User: The target is a thiol-disulfide isomerase or thioredoxin from Thiohalomonas denitrificans.

Target sequence: MKDMILRSASLVFLSLFFATAAPAASAPDAVWSVEGGELRLEQLRGKVVYLDFWASWCAPCRKSFPFMNELQTRYGEQGLVVVAVNLDKDRKLVEQFLAKYPAQFTVAYDPKGETAERFGLKGMPSSYLIDRDGEIRLSHVGFRDEDSRELEAGIRNVLEH

Starting binder: MDFEVSDDALQRMRAAARDELEFQGIDDVTDEQIDRLLSDPEFYAKFLHFWRIIERARRRQQQ

Reply: All structures and binding changes here are computed predictions, not laboratory measurements.

User: Binder Glu20, in helix 1, hydrogen-bonds to the backbone of target Ala59. Which binds more strongly, Glu20Gln or the starting design?

Reply: The variant is predicted to be stronger and becomes the best design so far. Gln20 rests against target Trp57 and hydrogen-bonds to the Met124 backbone. A neutral amide probably suits these nonpolar neighbors better than a charge.

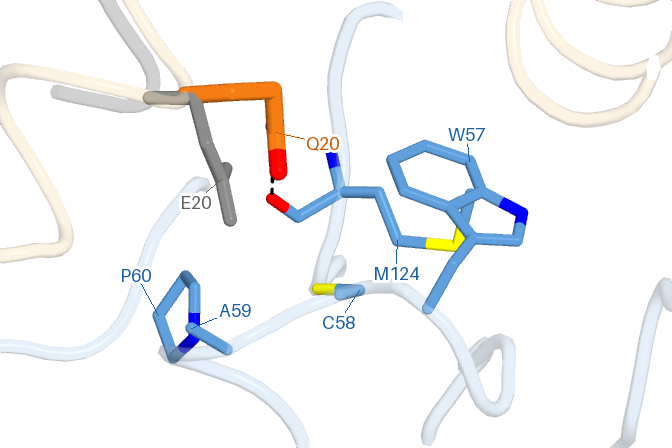
Glu20Gln near target Trp57, Ala59 and Met124, with the old side chain gray, the new one orange and target residues blue. The close-ups each come from a single predicted structure, whose polar contacts are dashed; a bond that most other predictions lack is treated as absent in the text.

User: Binder Arg56, in helix 3, has a salt bridge to target Glu117 and a hydrogen bond to the Lys112 backbone. How should Arg56Leu rank against the best design so far?

Reply: Below it in predicted binding. Leucine still touches target Glu117 but can form neither polar link, which likely explains the drop. Arg56 stays.

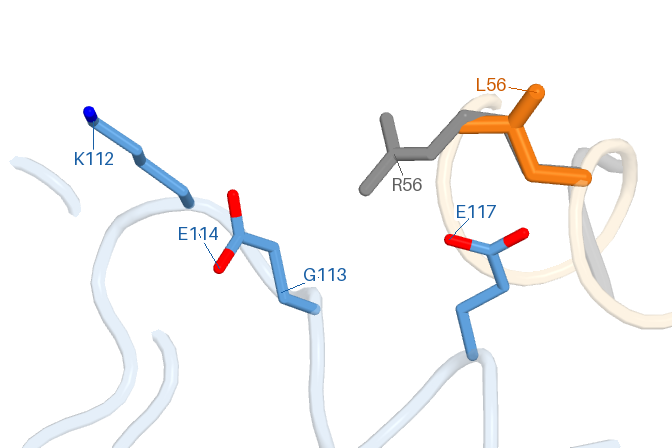
Arg56Leu beside target Lys112 and Glu117.

User: Binder Gln24 touches target Ala59, while Arg60 lies against target Glu117 and Arg118, pairing with the glutamate. Does binding get worse or better with Gln24Leu plus Arg60Gln?

Reply: Far worse, the predictions say, so neither is kept. Leu24 meets target Cys58 and Pro60, while Gln60 only grazes its former partners. The lost salt bridge may matter, but either mutation could be responsible.

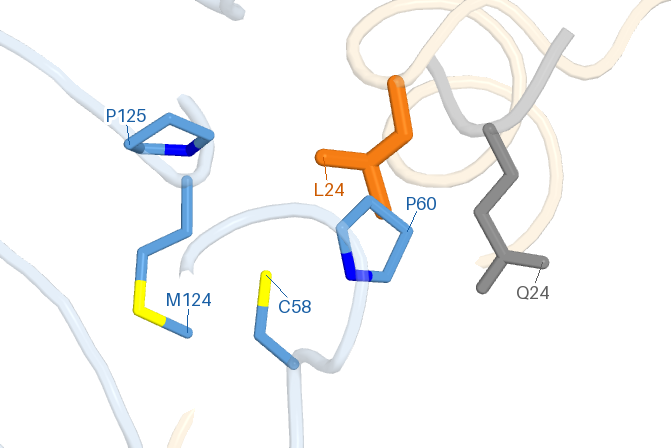
Gln24Leu near target Cys58 and Pro60, with the old binder laid onto the new pose.

User: In helix 3, binder His49 hydrogen-bonds to the backbone at target Leu87 and Pro111 and touches Lys89. Binder Phe50 covers target Trp57, Gly123 and Met124. Would His49Tyr with Phe50Leu bind more weakly or more strongly?

Reply: Much more weakly, as modelled, and both are dropped. Tyr49 preserves the histidine's contacts, but Leu50 no longer reaches target Gly123. Losing the broad ring is a plausible cause, though the pair cannot establish that.

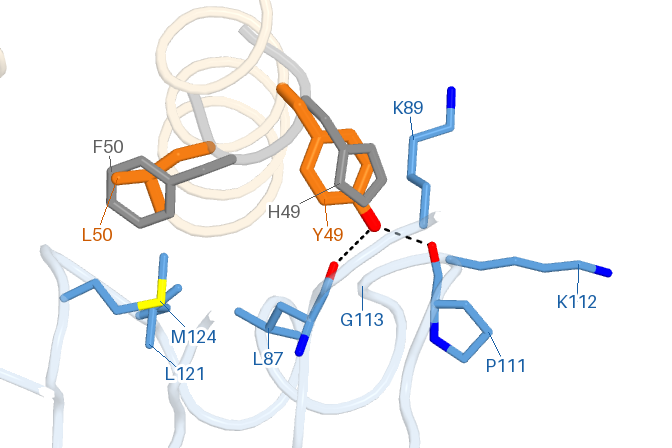
His49Tyr and Phe50Leu near target Leu87, Lys89, Pro111 and Met124.

User: Binder Ala57 sits against target Glu117 and Gly120. If I introduce Ala57Phe, does binding go down?

Reply: Yes, predicted binding drops sharply, so alanine stays. Phenylalanine touches the same residues, but contacts shift elsewhere, with binder Ile54 leaving target Leu121. The ring may be too bulky for this spot.

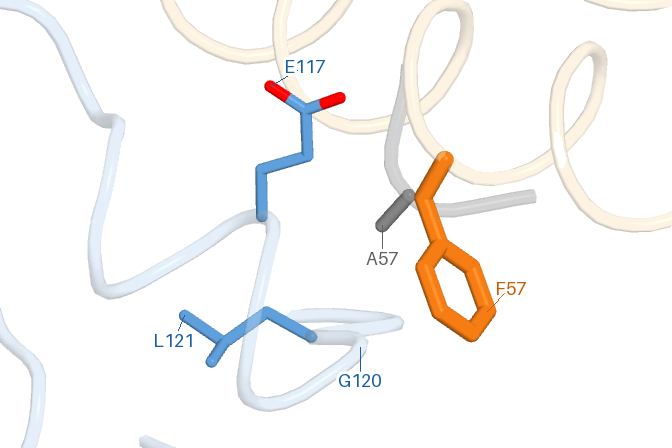
Ala57Phe beside target Glu117, Gly120 and Leu121.

User: Binder Glu22 has no lasting target contact, while Phe50 and Ala57 sit as before. Rank Glu22Arg, Phe50Tyr and Ala57Ile together against the best design so far.

Reply: The variant appears stronger in the predictions, and all three carry forward. Arg22 makes a backbone hydrogen bond to target Arg144. Tyr50 lies against target Trp57 and Met124, and Ile57 adds target Leu121 to the alanine's contacts. Isoleucine may fill space without a ring's bulk, but this step cannot divide the credit.

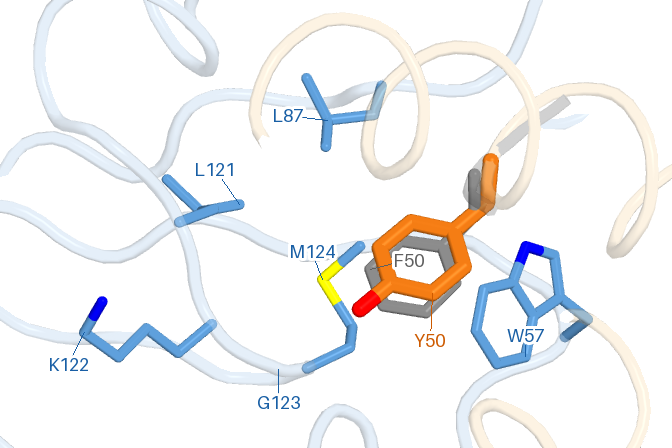
Phe50Tyr near target Trp57, Leu87 and Met124.

User: Binder Tyr50 now touches target Trp57 and Met124. Where should Tyr50Leu rank?

Reply: Far below the best design so far in computed binding, so tyrosine stays. Leu50 retains only target Met124, and binder Gln20 and Phe43 also lose target Trp57. The ring seems to support a whole cluster around that tryptophan.

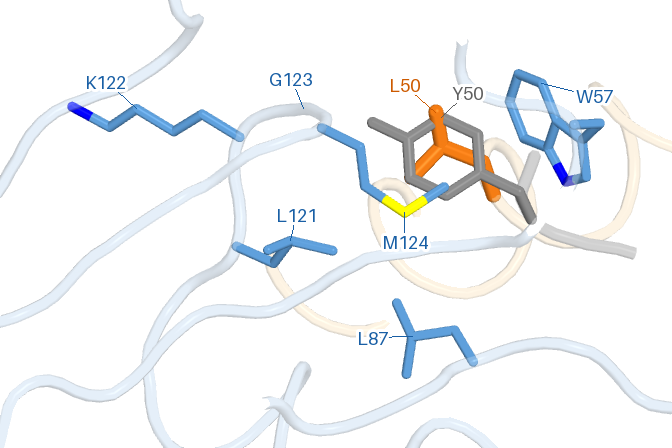
Tyr50Leu near target Trp57 and Met124.

User: Binder Arg22 has its backbone hydrogen bond to target Arg144, and Phe43, in helix 3, leans on target Trp57. Is binding worse or better with Arg22Tyr plus Phe43Met?

Reply: It is expected to be worse, and neither is kept. Both contacts survive, while binder Ile54 loses target Leu121. Methionine may match the tryptophan less well than a ring does, but the contacts do not single out a cause.

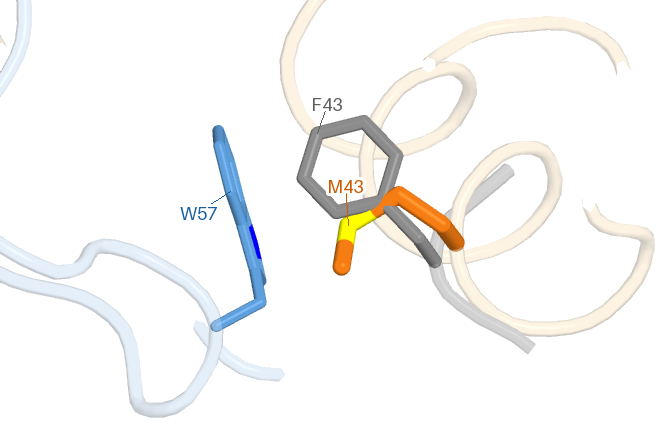
Phe43Met beside target Trp57.

User: Back at binder Tyr50, against target Trp57 and Met124, would Tyr50Asn weaken or strengthen binding?

Reply: It is predicted to weaken it greatly, so Tyr50 remains. No reliable bound arrangement emerges. A small polar amide probably cannot cover this nonpolar patch.

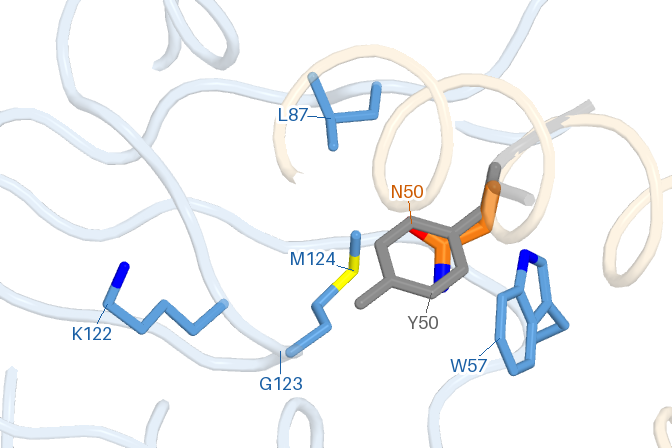
Tyr50Asn near target Trp57, Leu87 and Met124.

User: Binder Ile54, in helix 3, touches target Leu121. If I introduce Ile54Trp, does binding drop?

Reply: Yes, steeply in the predictions, so isoleucine stays. Trp54 meets target Gly123 instead. Binder Tyr50 gains contacts, but Phe43 and Phe47 lose target Trp57, and Lys46 loses target Leu93. The large indole likely pushes helix 3 out of position.

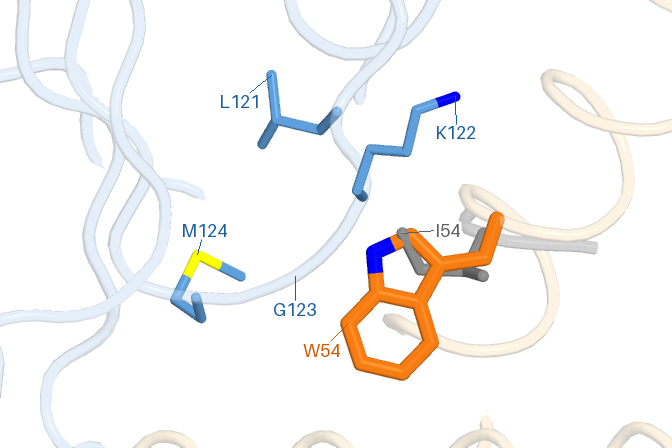
Ile54Trp near target Leu121 and Gly123.

User: Binder Gln20 and Tyr50 both touch target Trp57 and Met124, Gln20 also bonding to the latter's backbone. Binder Arg60 pairs with target Glu117. Which binds more strongly, the best design so far or a variant with Gln20Met, Tyr50Phe and Arg60Glu?

Reply: The best design so far, by a wide predicted margin, and it stands. The variant has no dependable modelled placement. Methionine cannot replace the amide's hydrogen bond, and Glu60 could repel target Glu117, but no single mutation can be blamed.

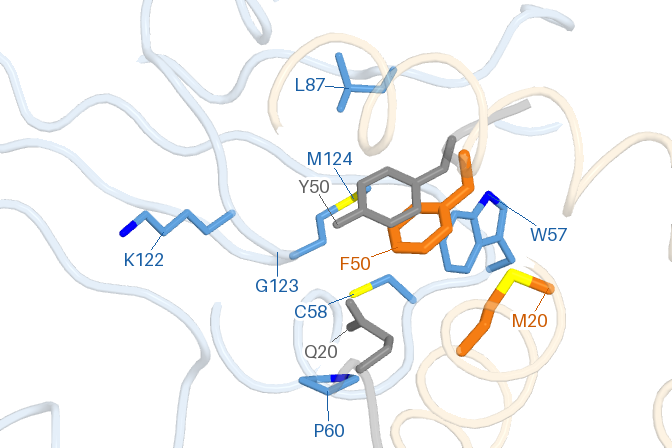
Tyr50Phe and Gln20Met near target Trp57, Pro60 and Met124.

User: Binder Phe23, in helix 1, rests on target Gly123, Val141 and Gly142. How should Phe23Ile rank?

Reply: About level with the best design so far in predicted binding, so it is not adopted here. Ile23 touches only target Val141, suggesting that the ring's glycine contacts add little.

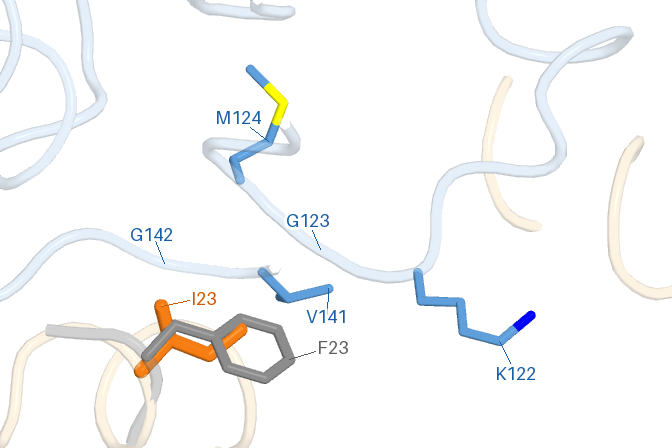
Phe23Ile near target Gly123, Val141 and Gly142.

User: With binder Tyr50 still on target Trp57 and Met124, does Tyr50Lys make binding worse or better?

Reply: Far worse, as computed, with no trustworthy bound structure, so it is discarded. Lysine lacks a flat ring and would probably bury a charge among nonpolar groups.

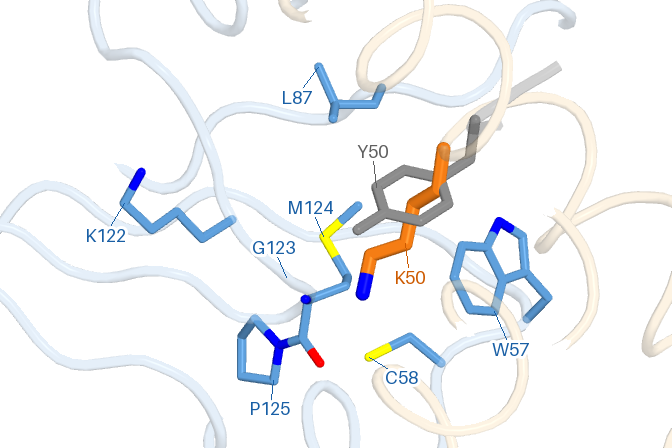
Tyr50Lys near target Trp57 and Met124, with the variant laid onto the earlier design's pose.

User: Would Tyr50Phe alone, at that same contact with target Trp57 and Met124, bind more weakly or more strongly?

Reply: More weakly, the predictions indicate, so tyrosine is retained. Phe50 keeps both contacts and adds target Leu87 and Gly123, so the contacts do not explain the loss. The hydroxyl seems to help, although no steady hydrogen bond to the target shows why.

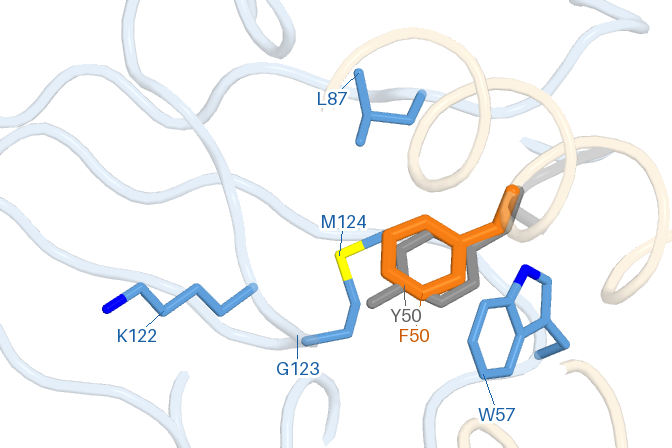
Tyr50Phe near target Trp57, Leu87, Gly123 and Met124.

User: Binder Gln24, in helix 1, lies against target Ala59 and Pro60. If I introduce Gln24Val, does binding go down?

Reply: Yes, modelled binding falls, and glutamine stays. Val24 keeps target Pro60 but loses Ala59. Leucine also missed that alanine, so glutamine's longer, unbranched stem may fit better.

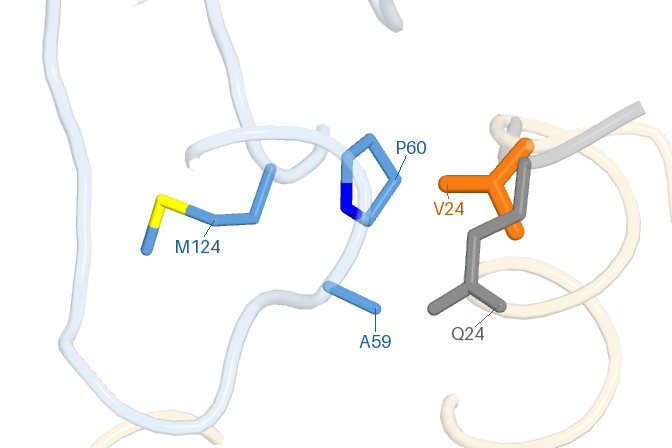
Gln24Val beside target Ala59 and Pro60.

User: Binder Phe23 still touches target Gly123, Val141 and Gly142, while Trp51, in helix 3, has no stable target contact. Rank Phe23Ile plus Trp51Phe against the best design so far.

Reply: The variant is predicted to bind more strongly, and both are kept. Ile23 touches target Val141, and Phe51 has no stable target contact either. Since Phe23Ile alone is neutral, Trp51Phe appears to make the difference, by itself or with Ile23. It might improve the binder's internal packing, but the interface contacts offer no explanation.

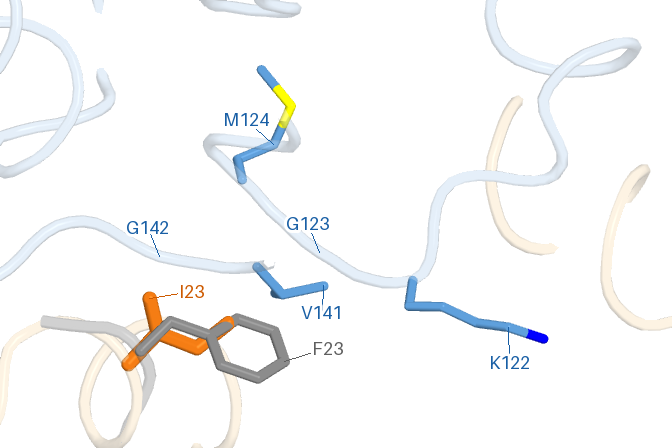
Phe23Ile near target Gly123, Val141 and Gly142.

User: Which design is best overall, and what does this target want?

Reply: This last one, carrying Glu20Gln, Glu22Arg, Phe23Ile, Phe50Tyr, Trp51Phe and Ala57Ile. Its modelled interface is confident, and its predicted binding is far better than the starting design's.

Final binder: MDFEVSDDALQRMRAAARDQLRIQGIDDVTDEQIDRLLSDPEFYAKFLHYFRIIERIRRRQQQ

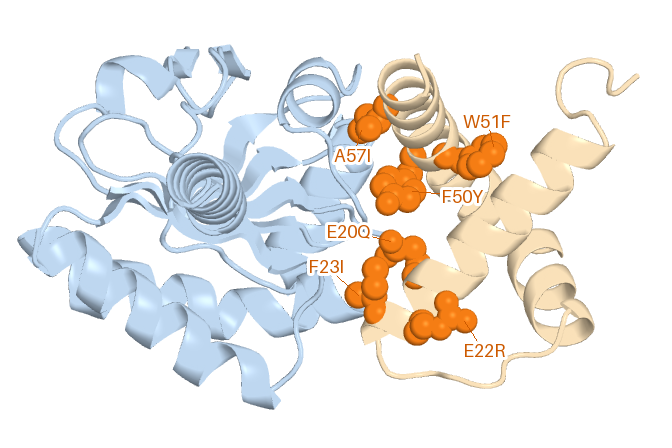
The whole final complex, with the target pale blue, the binder pale orange and side chains that differ from the start as orange spheres.

The predictions favor a cluster around target Trp57, made of binder Gln20, Phe43, Lys46, Phe47 and Tyr50. Position 50 needs an aromatic ring, with tyrosine ahead of phenylalanine, and position 20 prefers a neutral amide that bonds to the target Met124 backbone.

They also favor arginine at binder 56 opposite target Glu117, and probably at 60, though that position only changes alongside others. Binder His49 supplies hydrogen bonds to the target backbone, and Gln24 suits the area by target Pro60. Medium-sized nonpolar side chains fit at binder 54 and 57, while 23 tolerates isoleucine and 51, with no steady target contact, appears to prefer phenylalanine to tryptophan alongside it.

The changes they disfavor are bulky rings at binder 54 or 57, leucine, asparagine or lysine at 50, valine at 24, and removing the charge pairing with target Glu117.